# Editing a nanobody against glycine cleavage system H protein

The surface this nanobody covers on bacterial glycine cleavage system H protein is made of strands, their neighbouring loops and part of a helix. It mixes acidic side chains with small nonpolar patches, exposed backbone and a lysine.

Target sequence: MKYTEEHEWLLPDGDDLITVGITSHAAEQLGDVVFVELPEVGTEVSKDDEIVVIESVKAASDILAPLDGEIVEVNEALVDNPGKINDDPQGDAWFFKIKPADLSPMDDYMDDAGYKAFIS

Starting nanobody: DVQLVESGGGLVQPGGSLRLSCAASGFTFSKYVMGWFRQAPGKEREFIGAIGRSGRLIYYAVSEKGRFTISRDNSKNTLYLQMNSLRPEDTAVYYCAAKRPGIMTDEPEEYDYWGQGTLVTVSS

This is the structural model for those sequences.
């Protein structure tokens, strides 16, 4: 599992896809999430495009595309139940799956130890 | 070293408009969330709003009534605050601030860098 400076977790899932969500740290900083806007399946994205909107009772955040690629799946359950992000951010509350144009940028993202140091 | 420099303050009549600028240097501006705060004499610092890295997501204070618009120009490393329909109670020192990438928040403690402020006076 890899992590970004924007508090995203990135999990390769075996079909050249990357599953993306936010860390427990980010979910804690947001507080109670009340709204999520997800991208459309089939959307072509470039790294750092703003593709998910999260709103909570006291804060807001974008989720940025971590890689160039195509959005192939979104977790629509989050639209009906945004609070799942607070309950299980690094499990069931994944946001989208991306098919990257090139996997090599994954090598530049943090592992678990690197991310723990980053947020300390 | 990081610098945030506000400009554009001054004296304006009630009902008038003013555009504030915040020039940034010493960091990668496009990788930071930017915010505007103000402080009237004898009051605590008040959150106005924050703007995400690309400028697409803007989070305004709950009390904000749509008179102010935040924008940014990453090619010029500059943050803006457009203030319309100004009232005497808008008289304050206005500050820009920057925080590490991520969540837009109203908590001043979360902002790493601050400008020195620019005075806006709304009076006849």
């Amino acid at each position: 599992m890899k992590y970004t400076e924007e508090h995203e977790w990135l999990l390769p899932d075996g079909d050249d896809l990357i599953t993306v969500g936010i860390t427990s740290h980010a979910a804690e900083q947001l507080g109670d999430v009340v709204f999520v806007e997800l991208p459309e399946v089939g959307t072509e994205v470039s790294k750092d495009d703003e593709i998910v909107v999260i709103e909570s009772v006291k804060a807001a955040s974008d989720i940025l595309a971590p890689l160039d690629g195509e959005i192939v799946e979104v977790n629509e359950a989050l639209v009906d139940n945004p609070g799942k992000i607070n309950d299980d951010p690094q499990g069931d509350a994944w946001f989208f799956k991306i098919k990257p144009a090139d996997l090599s940028p994954m090598d530049d993202y943090m592992d678990d130890a690197g991310y723990k140091a980053f947020i300390s | 070293d990081v610098q945030l420099v506000e400009s554009g303050g001054g004296l304006v009549q009630p009902g008038g408009s003013l555009r504030l600028s915040c020039a940034a240097s010493g960091f990668t501006f496009s990788k930071y969330v930017m915010g505007w705060f103000r402080q009237a004499p004898g009051k605590e610092r008040e959150f106005i709003g924050a703007i995400g890295r690309s400028g697409r997501l803007i989070y305004y204070a709950v009390s904000e009534k749509g008179r102010f618009t935040i924008s940014r120009d990453n090619s010029k490393n500059t943050l803006y605050l457009q203030m319309n329909s100004l009232r005497p109670e808008d008289t304050a020192v206005y500050y820009c601030a920057a925080k590490r990438p991520g969540i837009m928040t109203d908590e001043p403690e979360e902002y790493d860098y601050w400008g020195q402020g620019t005075l806006v006076t709304v009076s006849s």

All structures and binding effects described here are computed predictions, not measurements. Residues are numbered sequentially along each chain, not by an antibody scheme. Each trial edits the working design, the best so far, and is compared with it.

## Leu57 to Arg and Ile103 to Gln

Would Leu57 to Arg with Ile103 to Gln hurt binding?

Result: Yes, the pair is predicted to hurt and is dropped. In the binder's CDR2, Leu57 rests against target Val53, Ala60, Ser61 and Asp62, while Ile103 in CDR3 meets target Ala26, Gln29 and Leu30. The variant cannot be placed reliably. Polar replacements may suit these partly nonpolar patches poorly, though neither edit is tested alone.

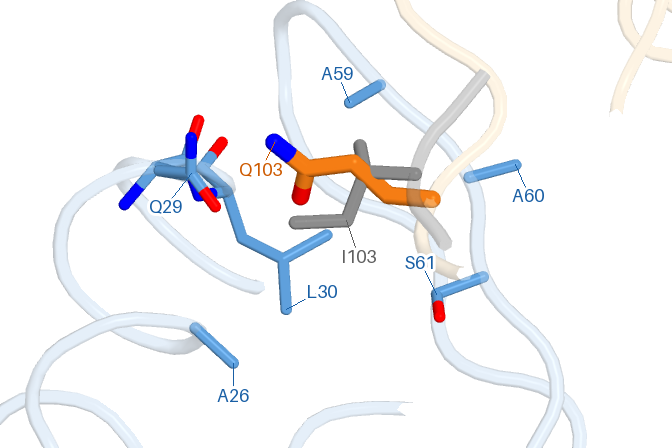
Ile103 to Gln, with the old side chain gray, the new one orange, and target residues including Ala26, Gln29 and Leu30 blue. Dashes in these pictures mark polar contacts in a single prediction; some don't hold up in repeat predictions, and the text doesn't count them.

## Pro101 to Arg

What happens to binding with Pro101 to Arg?

Result: Predicted binding weakens, so proline stays. This CDR3 residue lies against target Glu6, and with arginine no dependable pose emerges. Proline's ring may shape the loop in a way that a complementary charge cannot replace.

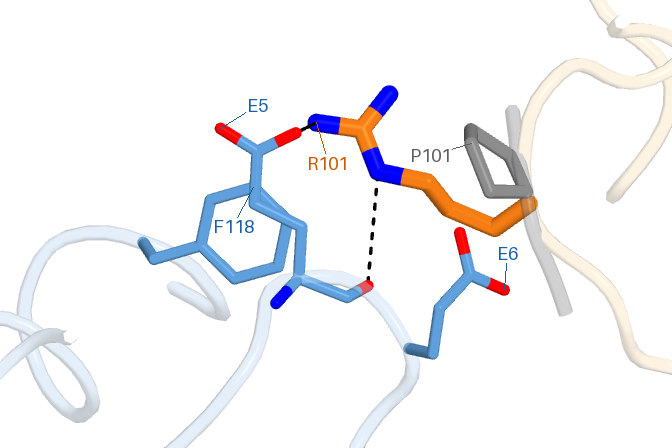
Pro101 to Arg beside target Glu5, Glu6 and Phe118.

## Leu57 to Gly

Is Leu57 to Gly a good or bad idea for binding?

Result: A bad idea, as modelled binding drops, and leucine remains. Glycine removes the side chain covering target Val53 and Ala60 through Asp62, probably leaving that patch bare, although the variant's position is uncertain.

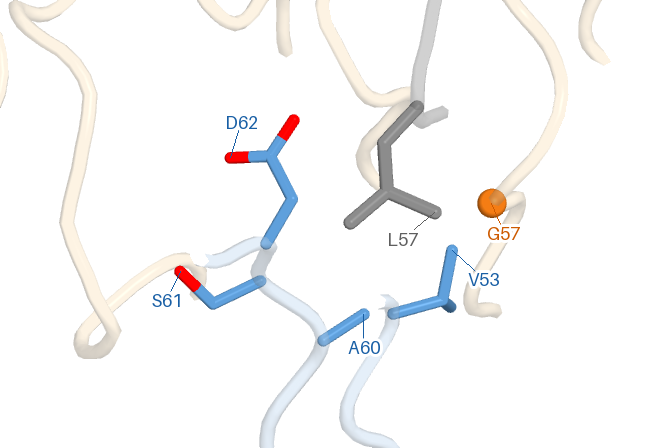
Leu57 to Gly with target Val53, Ala60, Ser61 and Asp62.

## Met104 to Glu

Will Met104 to Glu let the binder engage more strongly?

Result: No, it is expected to engage less strongly, and the edit is discarded. Met104 in CDR3 leans on target Ala60, and their backbones share a hydrogen bond. The glutamate variant has no convincing placement, perhaps because it brings negative charge to an already acidic surface.

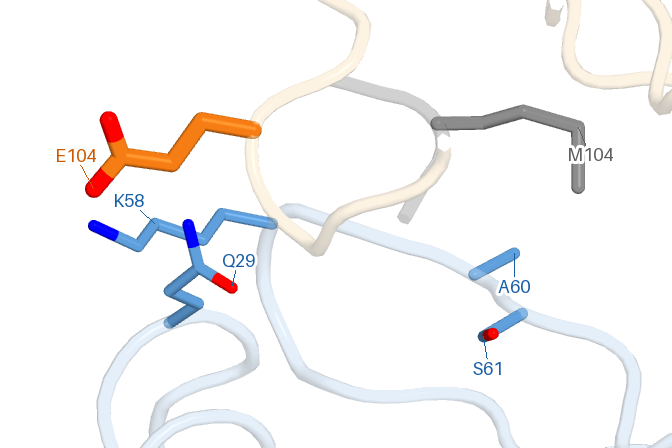
Met104 to Glu, overlaid on the earlier design's pose, near target Gln29, Lys58, Ala60 and Ser61.

## Arg53 to Phe

Would Arg53 to Phe hurt how the binder sticks?

Result: No, it is actually predicted to help, and Phe53 joins the working design. This CDR2 position gives up its salt bridge to target Glu6 but still presses against Glu6 and Leu64. Elsewhere, binder Lys31 gains a salt bridge to target Asp48. A flat ring may cover the leucine and the glutamate's carbon chain better than flexible arginine does.

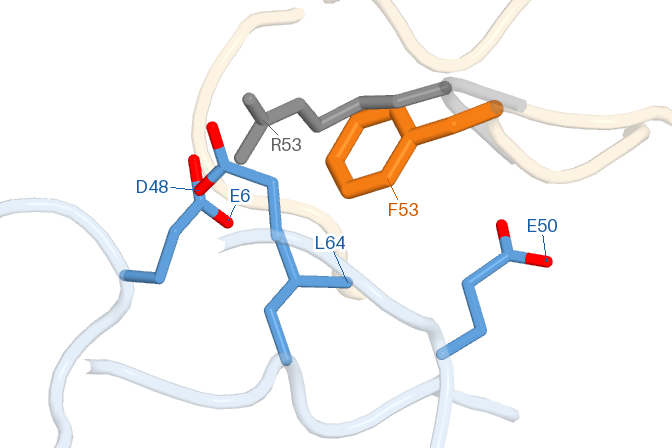
Arg53 to Phe among target Glu6, Asp48, Glu50 and Leu64.

## Leu57 to His

How does binding respond to Leu57 to His?

Result: Computed binding improves, and His57 is carried forward. Histidine keeps leucine's contact with target Val53 and Asp62, gives up Ala60 and Ser61, and adds hydrogen bonds to Glu55 and Asp62. A ring that both packs and bonds seems to suit this acid-bordered patch, even though binder Arg56 loses its salt bridges to target Glu50 and Asp62.

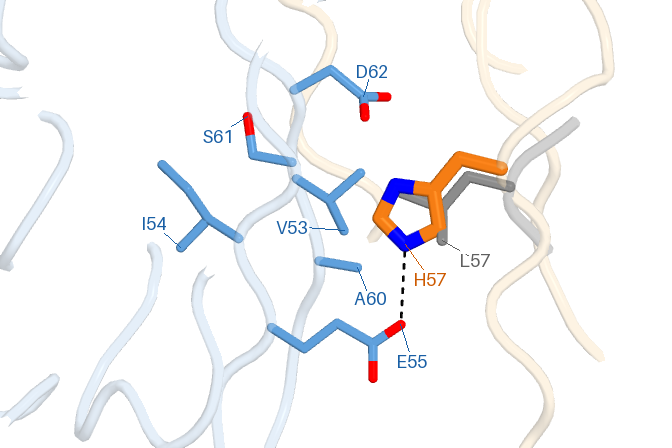
Leu57 to His with target Val53, Glu55 and Asp62.

## Phe53 to Asn

Phe53 to Asn: good or bad for binding?

Result: Bad, with a large predicted drop, so Phe53 stays. Asparagine retains the backbone hydrogen bond to target Glu50 but loses the packing against Glu6 and Leu64, probably being too short and polar. Binder Arg100, Pro101 and Gly102 also lose contacts around target Glu6 and His7, suggesting that the ring helps seat CDR3.

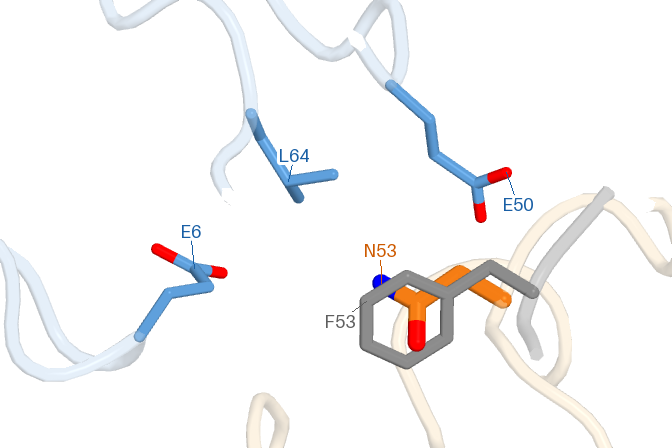
Phe53 to Asn beside target Glu6, Glu50 and Leu64.

## His57 to Ile and Gly102 to Ala

Will His57 to Ile with Gly102 to Ala strengthen the binder's hold?

Result: No, the modelled hold is far weaker, and neither edit is kept. Isoleucine cannot make histidine's hydrogen bonds to target Glu55 and Asp62, and alanine adds a methyl where the CDR3 backbone bonds to target Glu6. Either could be responsible, and there is no trustworthy pose to inspect.

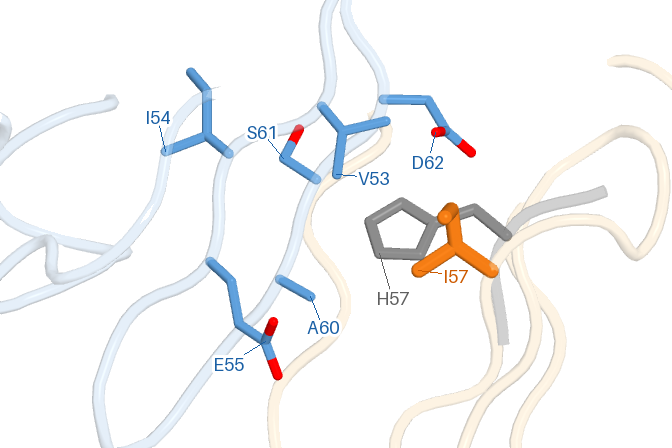
His57 to Ile near target Val53, Glu55 and Asp62.

## Gly102 to Phe

Would Gly102 to Phe harm binding?

Result: Yes, it is predicted to do so severely, and glycine remains. Binder Gly102 comes close enough to bond to target Glu6 through its backbone. A bulky ring plausibly blocks that approach, though the variant's arrangement is unresolved.

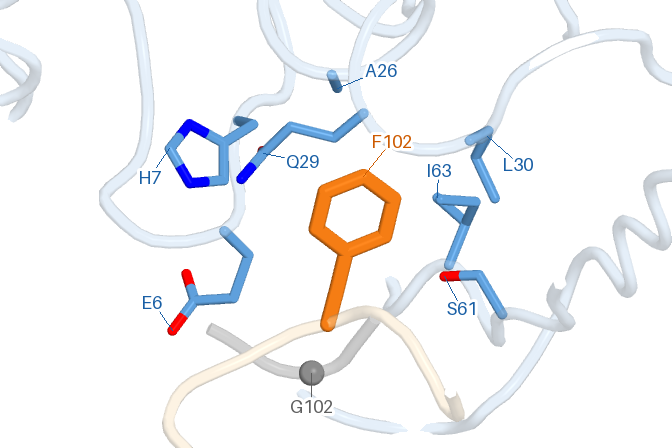
Gly102 to Phe amid target residues including Glu6, His7 and Ser61.

## Lys31 to His

What does Lys31 to His do to binding?

Result: Predicted binding gets much weaker, so Lys31 stays. This CDR1 lysine forms a salt bridge with target Asp48, which histidine only grazes, probably because it is shorter and mostly uncharged. Among other shifts, binder Phe53 loses its backbone bond to target Glu50, and binder His57 packs against target Glu55 instead of Val53.

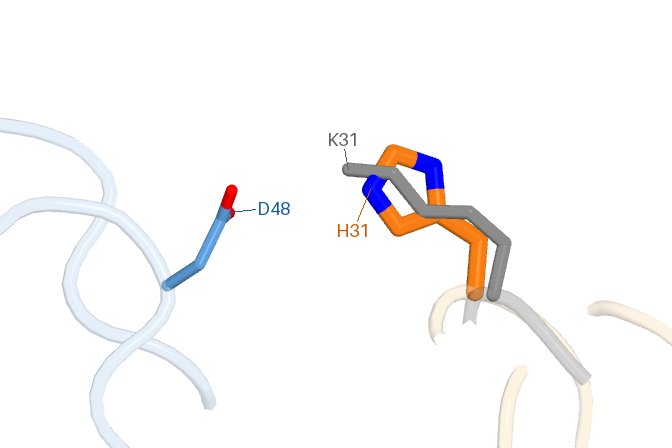
Lys31 to His opposite target Asp48.

## Asp106 to Val and Glu110 to Asn

Is Asp106 to Val with Glu110 to Asn a good or bad idea?

Result: A good idea, as computed affinity rises, and both CDR3 edits enter the working design. Where aspartate only brushes target Lys58, Val106 nestles against it and forms a backbone-to-backbone hydrogen bond. Binder position 110 goes from marginal contact with target Gln29 to no lasting contact.

Binder Tyr59 and Gly102 gain hydrogen bonds to target Ser56 and Ser61 respectively, while binder Ile103 and Met104 shed some packing. Valine's preference for an extended backbone may help, as may the reduced negative charge, but neither edit can be credited alone.

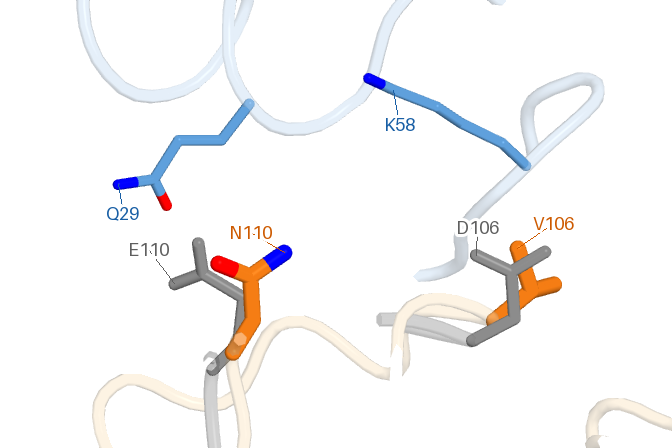
Asp106 to Val and Glu110 to Asn with target Gln29 and Lys58.

## Ser54 to Glu and Ile103 to Gly

Will Ser54 to Glu with Ile103 to Gly tighten binding?

Result: No, binding is expected to be far looser, and both are dropped. Ser54 in CDR2 hydrogen-bonds to target Glu50, and binder Ile103 rests on target Gln29. The variant finds no credible pose, which could reflect repulsion between glutamates, lost isoleucine packing, or both.

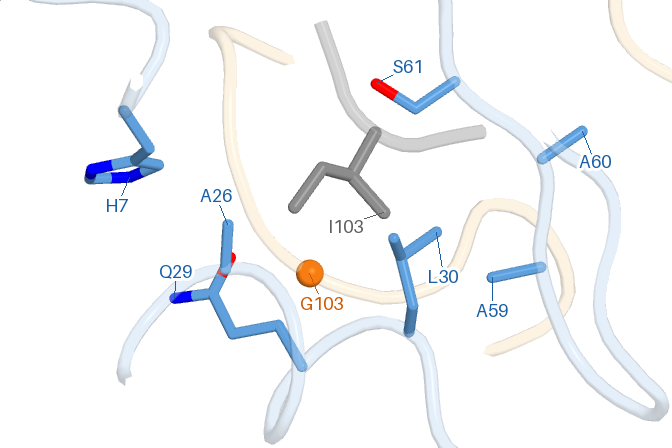
Ile103 to Gly, overlaid on the earlier design's pose, near target Ala26, Gln29 and Leu30.

## Gly52 to Gln and Glu107 to Asp

Would Gly52 to Gln with Glu107 to Asp hurt the binder's grip?

Result: Yes, the predicted grip weakens, and the pair is set aside. In CDR2, Gln52 turns a faint contact with target Asp62 into a hydrogen bond, but neighbouring Phe53 and Ser54 lose their backbone bonds to target Glu50. In CDR3, Asp107 loses glutamate's salt bridge to target Lys58. Crowding at the first site and shorter reach at the second are both plausible causes.

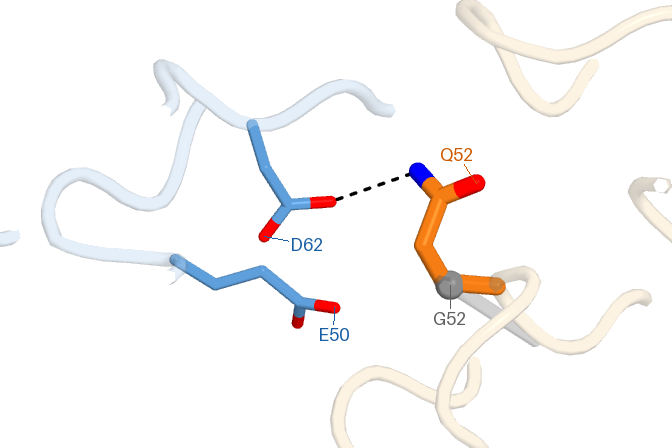
Gly52 to Gln beside target Glu50 and Asp62.

## Phe53 to Arg

What happens if we go with Phe53 to Arg?

Result: Modelled binding gets weaker, so Phe53 is retained. Arginine restores the salt bridge to target Glu6 but lacks the ring's packing against Glu6, Glu50 and Leu64. Even with binder Arg56 pairing again with target Glu50, packing appears to be worth more here than charge.

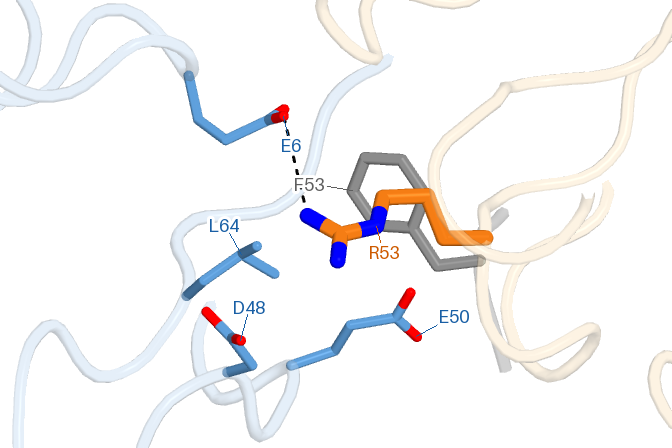
Phe53 to Arg among target Glu6, Asp48, Glu50 and Leu64.

## His57 to Leu

His57 to Leu: good or bad idea?

Result: A bad idea, as predicted binding falls steeply, and His57 stays. Leucine's side chain cannot hydrogen-bond to target Glu55 or Asp62, which likely matters. The contacts do not explain why this variant has no reliable pose when earlier designs with Leu57 do.

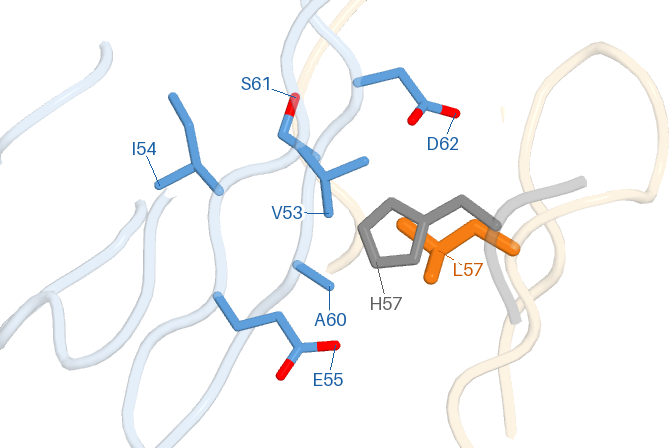
His57 to Leu near target Val53, Glu55 and Asp62.

## Tyr59 to Ile and Gly102 to Ser

Will Tyr59 to Ile with Gly102 to Ser engage the target more strongly?

Result: No, computed engagement is much weaker, and neither edit is kept. Tyr59 in CDR2 covers target Glu55 and Lys58 through Ala60 and bonds to the backbone of Ser56 and Ala59, whereas isoleucine scarcely reaches Ala60. Binder Ser102 adds hydrogen bonds to target Glu6 and Asp62 but loses the one to Ser61, and binder Val106 loses its backbone bond to target Lys58. Losing tyrosine may outweigh serine's gains, though the edits are not separated.

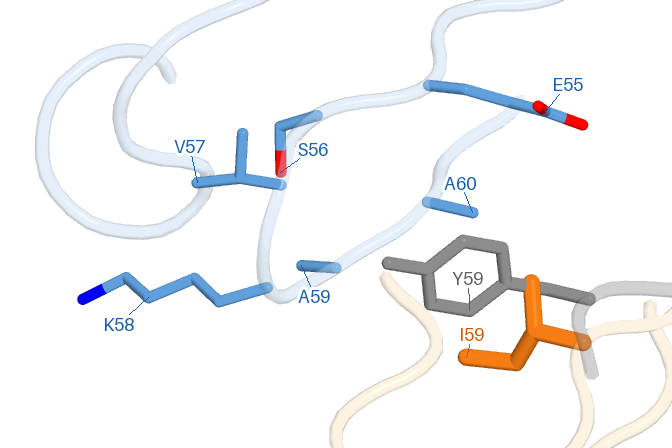
Tyr59 to Ile along target Glu55 through Ala60.

## What this target wants from a binder

The best design overall carries Arg53 to Phe, Leu57 to His, Asp106 to Val and Glu110 to Asn. It is predicted to bind far better than the start, with a confidently modelled interface.

Final nanobody: DVQLVESGGGLVQPGGSLRLSCAASGFTFSKYVMGWFRQAPGKEREFIGAIGFSGRHIYYAVSEKGRFTISRDNSKNTLYLQMNSLRPEDTAVYYCAAKRPGIMTVEPENYDYWGQGTLVTVSS

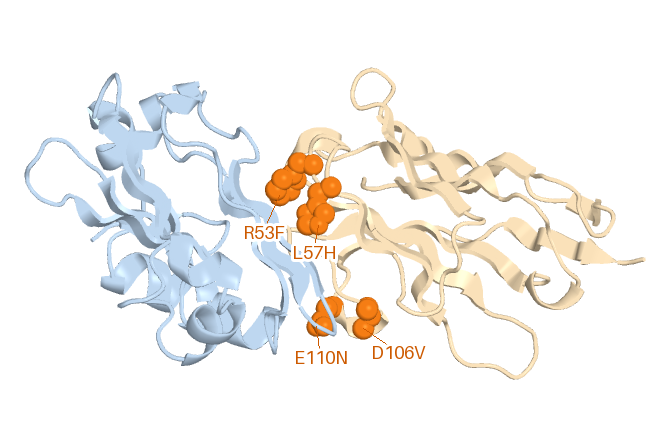
The final complex, with the target pale blue, the binder pale orange and side chains that differ from the start as orange spheres.

In the binder's CDR2, the predictions favor an aromatic ring at 53 over target Glu6 and Leu64, and histidine at 57, packing against target Val53 while bonding to Glu55 and Asp62. Paired edits also suggest keeping a small hydroxyl side chain at binder position 54 for target Glu50, and tyrosine at 59 for the target backbone around Lys58.

In CDR3, they favor proline at 101, glycine at 102 and nonpolar side chains at 103, 104 and 106, the last two pairing backbones with target Ala60 and Lys58. Binder Glu107 supplies an acid long enough to reach that lysine. The evidence for 103, 106 and 107 comes only from paired edits. In CDR1, lysine is favored over histidine at 31, although its salt bridge is not among the final modelled contacts.

The predictions argue against bulk at binder position 102, added acids at 104 and possibly 54, and trading close packing for arginine simply because the target is acidic.